An antibody against a Thermocladium MJ1316 domain

The surface this antibody covers is a patch of helix, strand and loop on the MJ1316 RNA cyclic group end recognition domain-containing protein from Thermocladium. Structures and changes in binding are all computed, and none has been checked by measurement.

Target: MVTIREVLNKLKWTGAAGDFEVTYVSRGAPNDEVTIQASSILELLHDGFVVEMEGSRTYIPYHRVVLIRSKSGEVLLDRRRR

Starting Fv: VH: QVQLVQSGAEVKKPGASVKVSCKASGYTFTDYNISWVRQAPGQGLEWMGVIFKGGLAIYAQKLQGRVTMTTDTSTSTAYMELRSLRSDDTAVYYCARLDDGDMGVWGQGTTVTVSS VL: DIQMTQSPSSLSASVGDRVTITCRASEDVSDRLSWYQQKPGKAPKLLIYAADNLQTGVPSRFSGSGSGTDFTLTISSLQPEDFATYYCQQRSGGRTFGQGTKLEIK

Predicted starting complex, target first:
């Protein structure tokens, strides 16, 4: 079983983070989702990650992540599709 | 100028493996991702996977577990290995360089024939 | 998987004709659609990217249009060298080619 943390770590270690986007649930955002560049992730913690957004640091739990996709369209993880 | 040159045709028996090479020239190899596509005789194009600069590969679900894509940056060469070959793996295999996500430069194709 | 359906599967046309080929996605792909041309025995060649952008070196008689689920490739005045098979490909979620449209000389 591959966890969100393991996937994001792999993107970091292979240097591929700049090619990928991460989408997570965020109530109040358009369509209740926010998409960030994987390269914006500052730190991978046990149960979530820290991302820099608009000059500040925001903690996102891994369980909110619904999609990890390359900018060219390749899907690495998709938890919102049936 | 920019060119992808693939290895020659292969004839294989079922159960064997094949490894196709794709040598790049005329550009900075480590700046671009390489995708692989195959085409069975008389059929359409089938995407197989992509290898990102840095070595991360993503494969088509149908091929997961049977395919490995790698690169050798010292020789500017991408490789695709398909294992446990079946007769329906008979196809022309293409490599292509992704230009902002689209397949802008293609290799000439490598015919792989799987027969008993 | 996002499925791409091309229409027609084949057609015959004469030199000078205006030809239209369509591609329909099973879900919204935005403008993340490209068109490829393939002649027998040759690798495909990129014609149009991002739905309506002409690739460098491609004749201006080729054009693309559409967004979302419905896309069109148009050849405004068919030339002898345009007889080929044409494929669309989406890359909004995964990568999926259409089944192809074979364009033959009448």
């Amino acid at each position: 079983m591959v966890t969100i943390r393991e996937v994001l770590n792999k993107l970091k270690w292979t240097g591929a983070a700049g090619d990928f986007e991460v989408t997570y649930v965020s109530r109040g955002a358009p369509n209740d989702e926010v998409t960030i560049q994987a390269s914006s992730i500052l730190e991978l913690l046990h149960d979530g990650f820290v991302v820099e957004m608009e000059g500040s640091r925001t903690y996102i739990p891994y369980h909110r992540v619904v999609l990890i996709r390359s900018k060219s369209g390749e899907v690495l993880l998709d938890r919102r599709r049936r | 100028q920019v060119q992808l040159v693939q290895s020659g045709a292969e004839v294989k028996k079922p159960g064997a493996s094949v490894k196709v090479s794709c040598k790049a020239s005329g550009y900075t190899f480590t700046d671009y991702n390489i995708s692989w596509v195959r085409q069975a005789p008389g059929q359409g194009l089938e995407w197989m996977g992509v290898i990102f600069k840095g070595g991360l590969a993503i494969y088509a679900q149908k091929l997961q577990g049977r395919v490995t894509m790698t690169t050798d940056t010292s020789t500017s060469t991408a490789y695709m290995e398909l294992r446990s070959l079946r007769s329906d793996d008979t196809a022309v295999y293409y490599c292509a360089r992704l230009d902002d996500g689209d397949m802008g430069v293609w290799g000439q194709g490598t015919t792989v024939t799987v027969s008993s | 998987d996002i499925q791409m359906t091309q229409s027609p599967s084949s057609l015959s046309a004469s030199v000078g004709d205006r030809v239209t080929i369509t591609c329909r996605a099973s879900e919204d792909v935005s403008d993340r659609l490209s068109w490829y041309q393939q002649k027998p025995g040759k690798a495909p060649k990129l014609l149009i990217y991002a739905a309506d952008n002409l690739q460098t070196g491609v004749p201006s008689r080729f054009s693309g249009s559409g967004s979302g689920t419905d896309f069109t490739l148009t050849i405004s005045s068919l030339q002898p060298e345009d007889f080929a098979t044409y494929y669309c490909q989406q890359r909004s979620g995964g990568r999926t080619f259409g089944q192809g449209t074979k364009l033959e000389i009448k």

H: and L: mark the heavy and light chains, and unprefixed residues belong to the target. Numbering is sequential along each chain. Each round is compared with the parent, the best design so far.

Round 1 tries L:R91S in CDR-L3, where the arginine rests against Ser72 and hydrogen bonds to its backbone. With this mutation, the modelled complex seems far more loosely bound, and no reliable pose emerges. Serine is probably too short to reach that backbone.

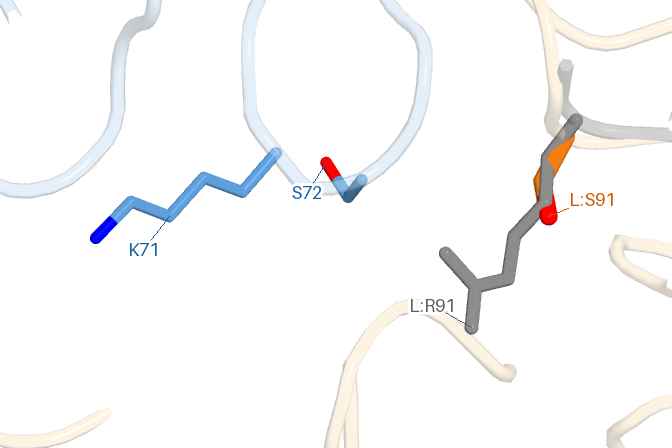
L:R91S laid onto the parent's pose near Lys71 and Ser72, with the old side chain gray, the new one orange and target residues blue. Throughout, dashed lines are the polar contacts of just the one model drawn; only those that persist from model to model count as bonds in the text.

Round 2 makes L:G93F, at a glycine that only grazes Gly73 and Val75. The model says this likely diminishes binding greatly. The pose becomes uncertain, perhaps because the loop in this form accommodates a rigid ring poorly.

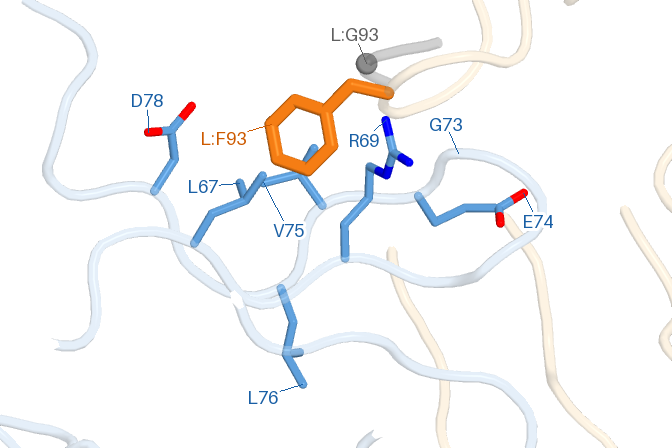
L:G93F on the parent's pose, near Gly73, Val75 and Asp78.

Round 3 combines H:I58A, L:R91S and L:S92K. In CDR-H2, H:Ile58 lies against Phe20, Glu74 and Leu76, while L:Arg91 holds Ser72 and the L:Ser92 backbone hydrogen bonds to Arg69. The result is a much looser predicted binder, with no dependable placement. L:R91S was costly alone, so the other two cannot be judged.

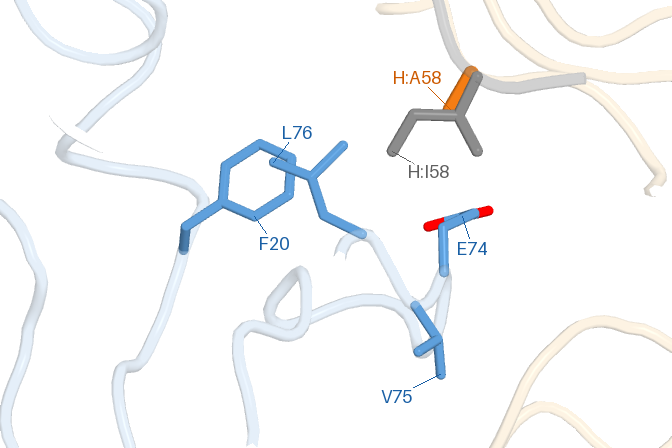
H:I58A on the parent's pose, near Phe20, Glu74 and Leu76.

Round 4 tests H:F52D, replacing a ring that contacts Asp19, Phe20 and Ser70. It seems to hurt predicted binding badly, leaving the pose unresolved. Aspartate likely gives up hydrophobic contact while bringing negative charge close to Asp19.

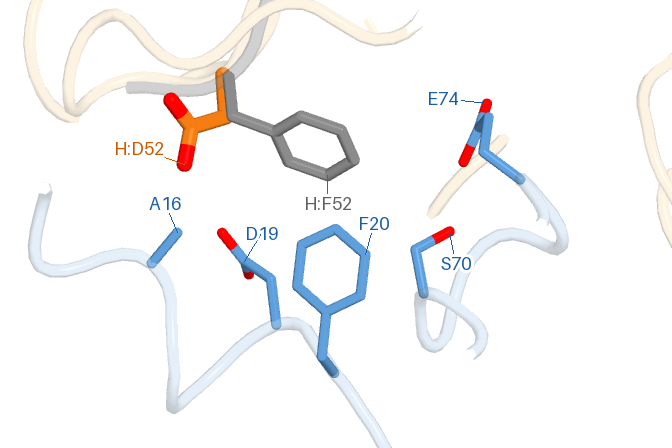
H:F52D on the parent's pose, near Asp19, Phe20 and Ser70.

Round 5 changes that ring with H:F52L, adding H:G54D at a glycine that brushes Thr14 and L:S92V beside Arg69. The variant is predicted to bind less tightly than the parent. Its contacts are uncertain; leucine may fill the ring's space incompletely, but any of the three could be responsible.

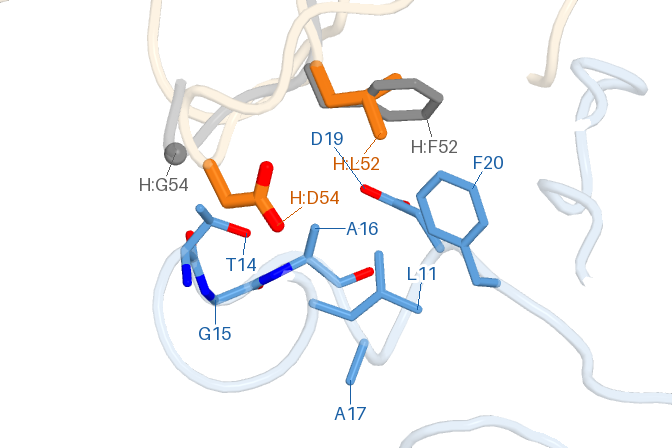
H:F52L and H:G54D on the parent's pose, near Thr14, Asp19 and Phe20.

Round 6 brings H:N33R, H:F52Y and L:R95Y. H:Asn33 in CDR-H1 skims Asp19, H:Phe52 meets Phe20, and L:Arg95 forms a salt bridge with Glu74. The modelled complex seems more loosely bound and has no trustworthy pose. Tyrosine cannot replace arginine's charge, which may be part of the cost.

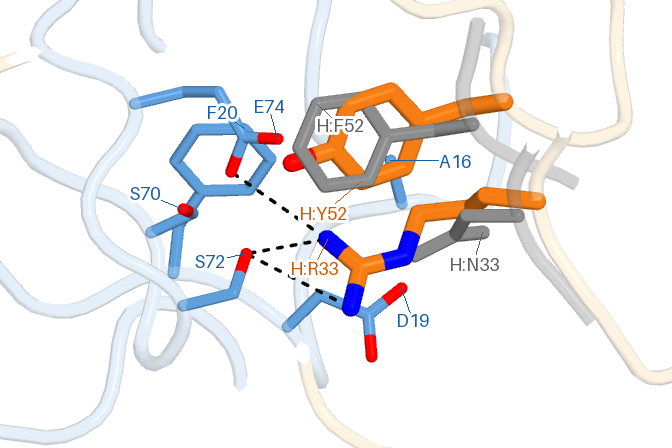
H:F52Y and H:N33R, with Asp19, Phe20 and Glu74.

Round 7 makes only L:R95G, at the arginine that leans on Glu74 and pairs with its charge. According to the model, this likely weakens binding sharply. No clear pose remains, suggesting that the arginine helps anchor the target's loop.

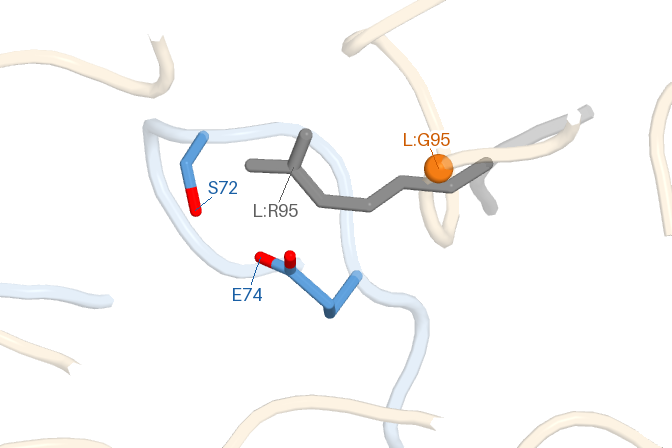
L:R95G on the parent's pose, near Ser72 and Glu74.

Round 8 tries H:N33Q, lengthening the amide at the edge of Asp19. This yields a tighter predicted binder, which becomes the parent. The glutamine still only grazes Asp19, while H:Lys53 trades its salt bridge with Asp19 for contact with Gly15 and Ala16. The benefit may be indirect, as these contacts do not clearly explain it.

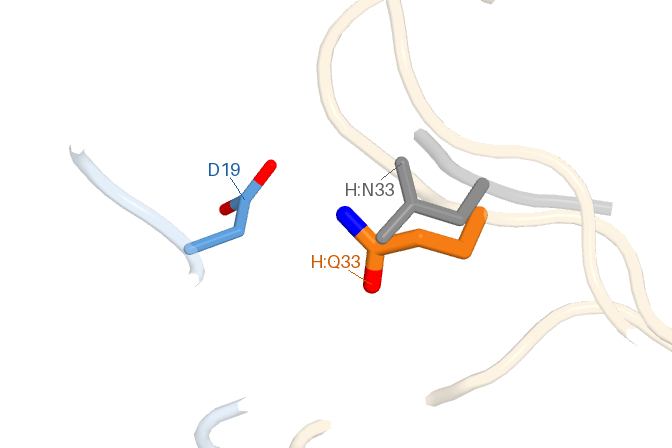
H:N33Q beside Asp19.

Round 9 tests H:I58M, where isoleucine now touches Phe20, Glu74, Val75 and Leu76. The change seems to hurt predicted binding severely, and the antibody's placement is uncertain. Methionine is also hydrophobic, so isoleucine's compact, branched shape probably matters.

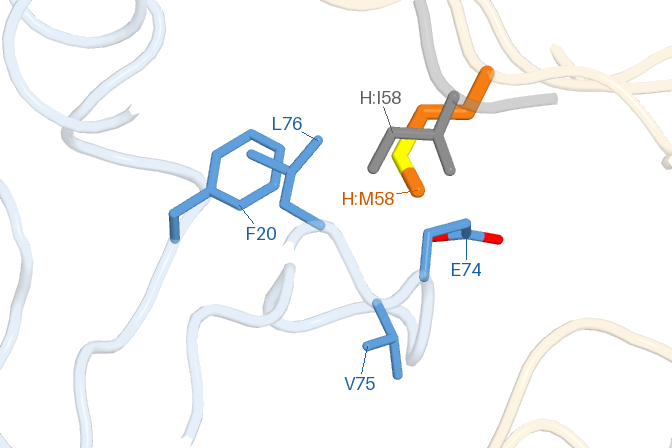
H:I58M among Phe20, Glu74, Val75 and Leu76.

Round 10 joins H:G54T near Thr14, H:I58Y against Phe20 and Leu76, and L:G94N, at a glycine sharing a backbone hydrogen bond with Gly73. The variant is predicted to bind far less tightly than the parent, with no settled pose. Tyrosine may crowd the isoleucine's niche, though its effect is not isolated.

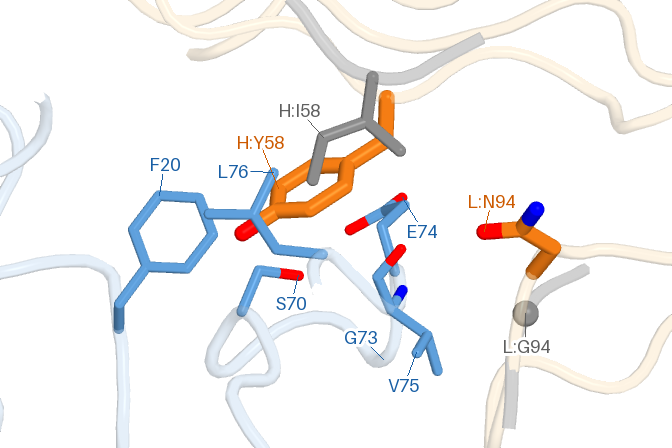
H:I58Y and L:G94N on the parent's pose, near Phe20, Gly73 and Leu76.

Round 11 makes H:F52W, H:L56F and L:R32I. H:Phe52 covers Asp19, Phe20 and Ser70, and H:Leu56 touches Lys10, Thr14 and Phe20. L:Arg32 in CDR-L1 sits near the like-charged Arg69 and hydrogen bonds to the Lys71 backbone. The computed complex seems much more loosely bound, and its pose is unreliable. Bigger rings may overfill the space around Phe20, or the lost hydrogen bond may matter.

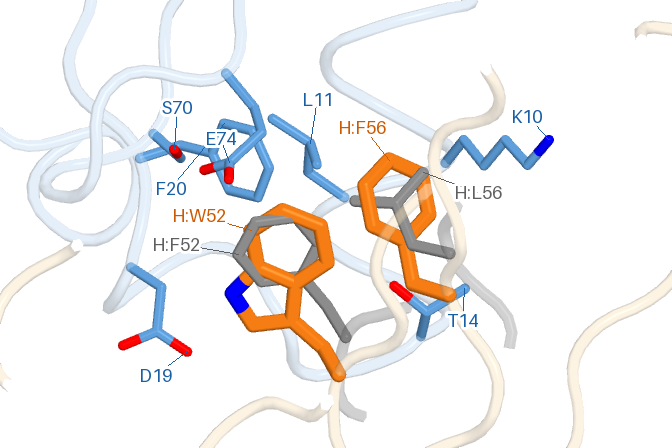
H:F52W and H:L56F, with Lys10, Thr14, Asp19 and Phe20.

Round 12 combines L:R32L, L:G93R and L:R95I, at the residues meeting Lys71, Val75 and Glu74, respectively. From what the model says, these likely diminish binding greatly. No firm pose is found. Losing the Glu74 salt bridge is a plausible cause, in line with round 7.

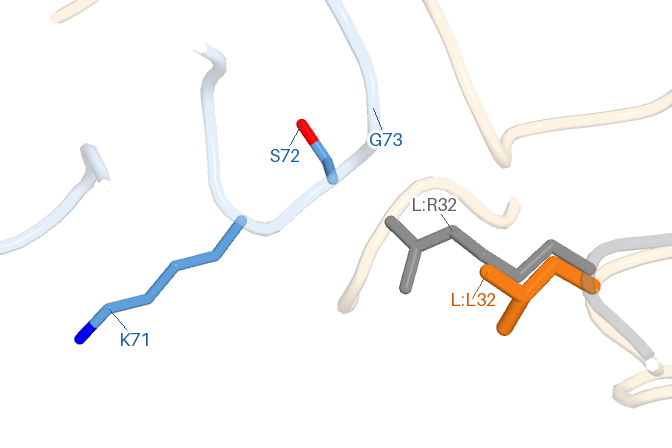
L:R32L on the parent's pose, near Lys71, Ser72 and Gly73.

Round 13 brings together H:L56I, L:G93R and L:G94N. The leucine touches Lys10, Thr14 and Phe20, L:Gly93 skims Gly73 and Val75, and L:Gly94 bonds to the Gly73 backbone. They yield a far tighter predicted binder, and all three carry forward. H:Ile56 contacts Lys10, Leu11 and Phe20. L:Arg93 lies against Val75 and forms a salt bridge with Asp78. L:Asn94 keeps the Gly73 bond, touches Val75 and hydrogen bonds to its backbone.

The wider grip plausibly explains the gain, though no mutation earns credit alone. Both light-chain mutations appeared in earlier losing sets, where their companions may have masked a benefit.

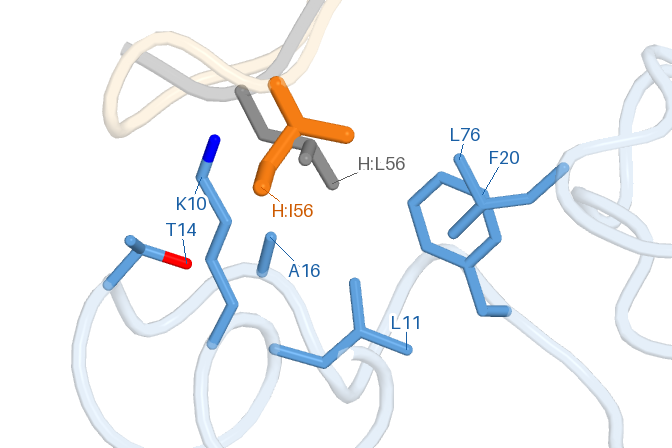
H:L56I, with Lys10, Leu11, Thr14 and Phe20.

Round 14 tries H:K53L by Gly15 and Ala16, H:I58V by Phe20 and Leu76, and L:R91P at the hydrogen bond to Ser72. The set seems to hurt predicted binding heavily, and the pose is in doubt. Proline cannot donate that bond and valine offers less surface, so either may contribute.

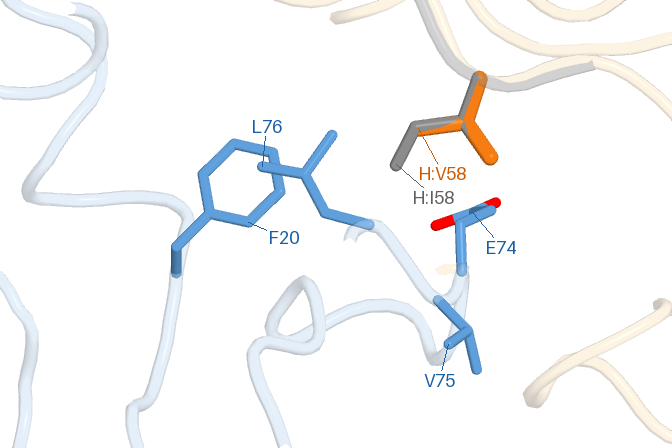
H:I58V on the parent's pose, near Phe20, Val75 and Leu76.

Round 15 makes L:R91L, L:R93K and L:N94L, at residues that hold Ser72, Asp78, and Gly73 and Val75, respectively. The variant is predicted to bind much less tightly than the parent and cannot be placed reliably. Lysine keeps the charge, but leucine side chains cannot hydrogen bond, a likely handicap against exposed backbone.

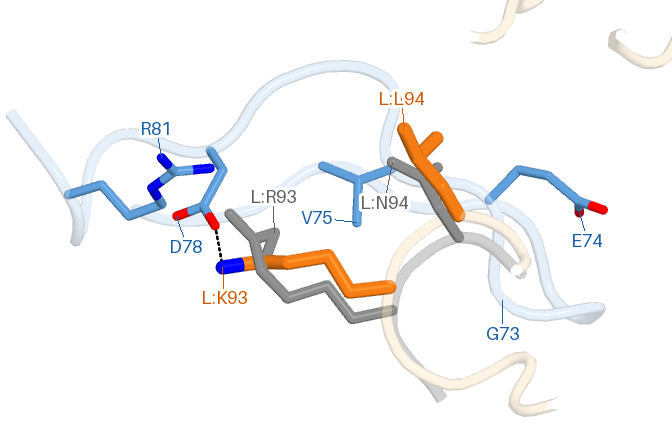
L:R93K and L:N94L, with Gly73, Val75 and Asp78.

Round 16 combines H:G101A, at a CDR-H3 glycine that brushes Ser72, with L:R93F and L:N94S, at the residues gripping Val75 and Asp78. The modelled complex seems far more loosely bound. H:Ala101 makes no lasting contact, and L:Phe93 touches Val75 and Asp78 without a salt bridge. L:Ser94 keeps only the Gly73 bond, and L:Arg91 loses its bond to Ser72. The thinner polar network probably accounts for the drop.

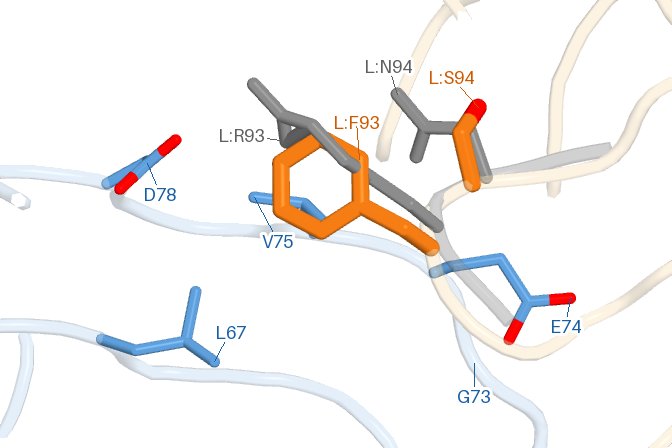
L:R93F and L:N94S, with Gly73, Val75 and Asp78.

The best design comes from round 13 and carries H:N33Q, H:L56I, L:G93R and L:G94N. It is predicted to bind far better than the start, with a confidently modelled interface.

Final Fv: VH: QVQLVQSGAEVKKPGASVKVSCKASGYTFTDYQISWVRQAPGQGLEWMGVIFKGGIAIYAQKLQGRVTMTTDTSTSTAYMELRSLRSDDTAVYYCARLDDGDMGVWGQGTTVTVSS VL: DIQMTQSPSSLSASVGDRVTITCRASEDVSDRLSWYQQKPGKAPKLLIYAADNLQTGVPSRFSGSGSGTDFTLTISSLQPEDFATYYCQQRSRNRTFGQGTKLEIK

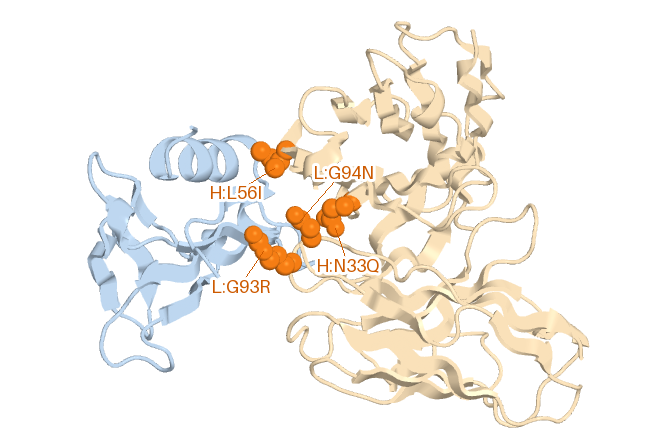
The final complex, target pale blue and binder pale orange, with side chains that differ from the start as orange spheres.

For this target, the predictions favor closely fitted hydrophobic side chains around Phe20: H:Phe52, H:Ile58 and, less certainly, H:Ile56. Along the target's loop and the strand after it, they favor polar partners: L:Arg91 for the Ser72 backbone and L:Arg95 for Glu74. L:Arg93 for Asp78 and L:Asn94 for the Val75 backbone are supported as part of a set, and H:Gln33 helps for unclear reasons. They argue against an acid at H:52, reshaping H:Ile58, a phenylalanine at L:93, and stripping the arginines from CDR-L3.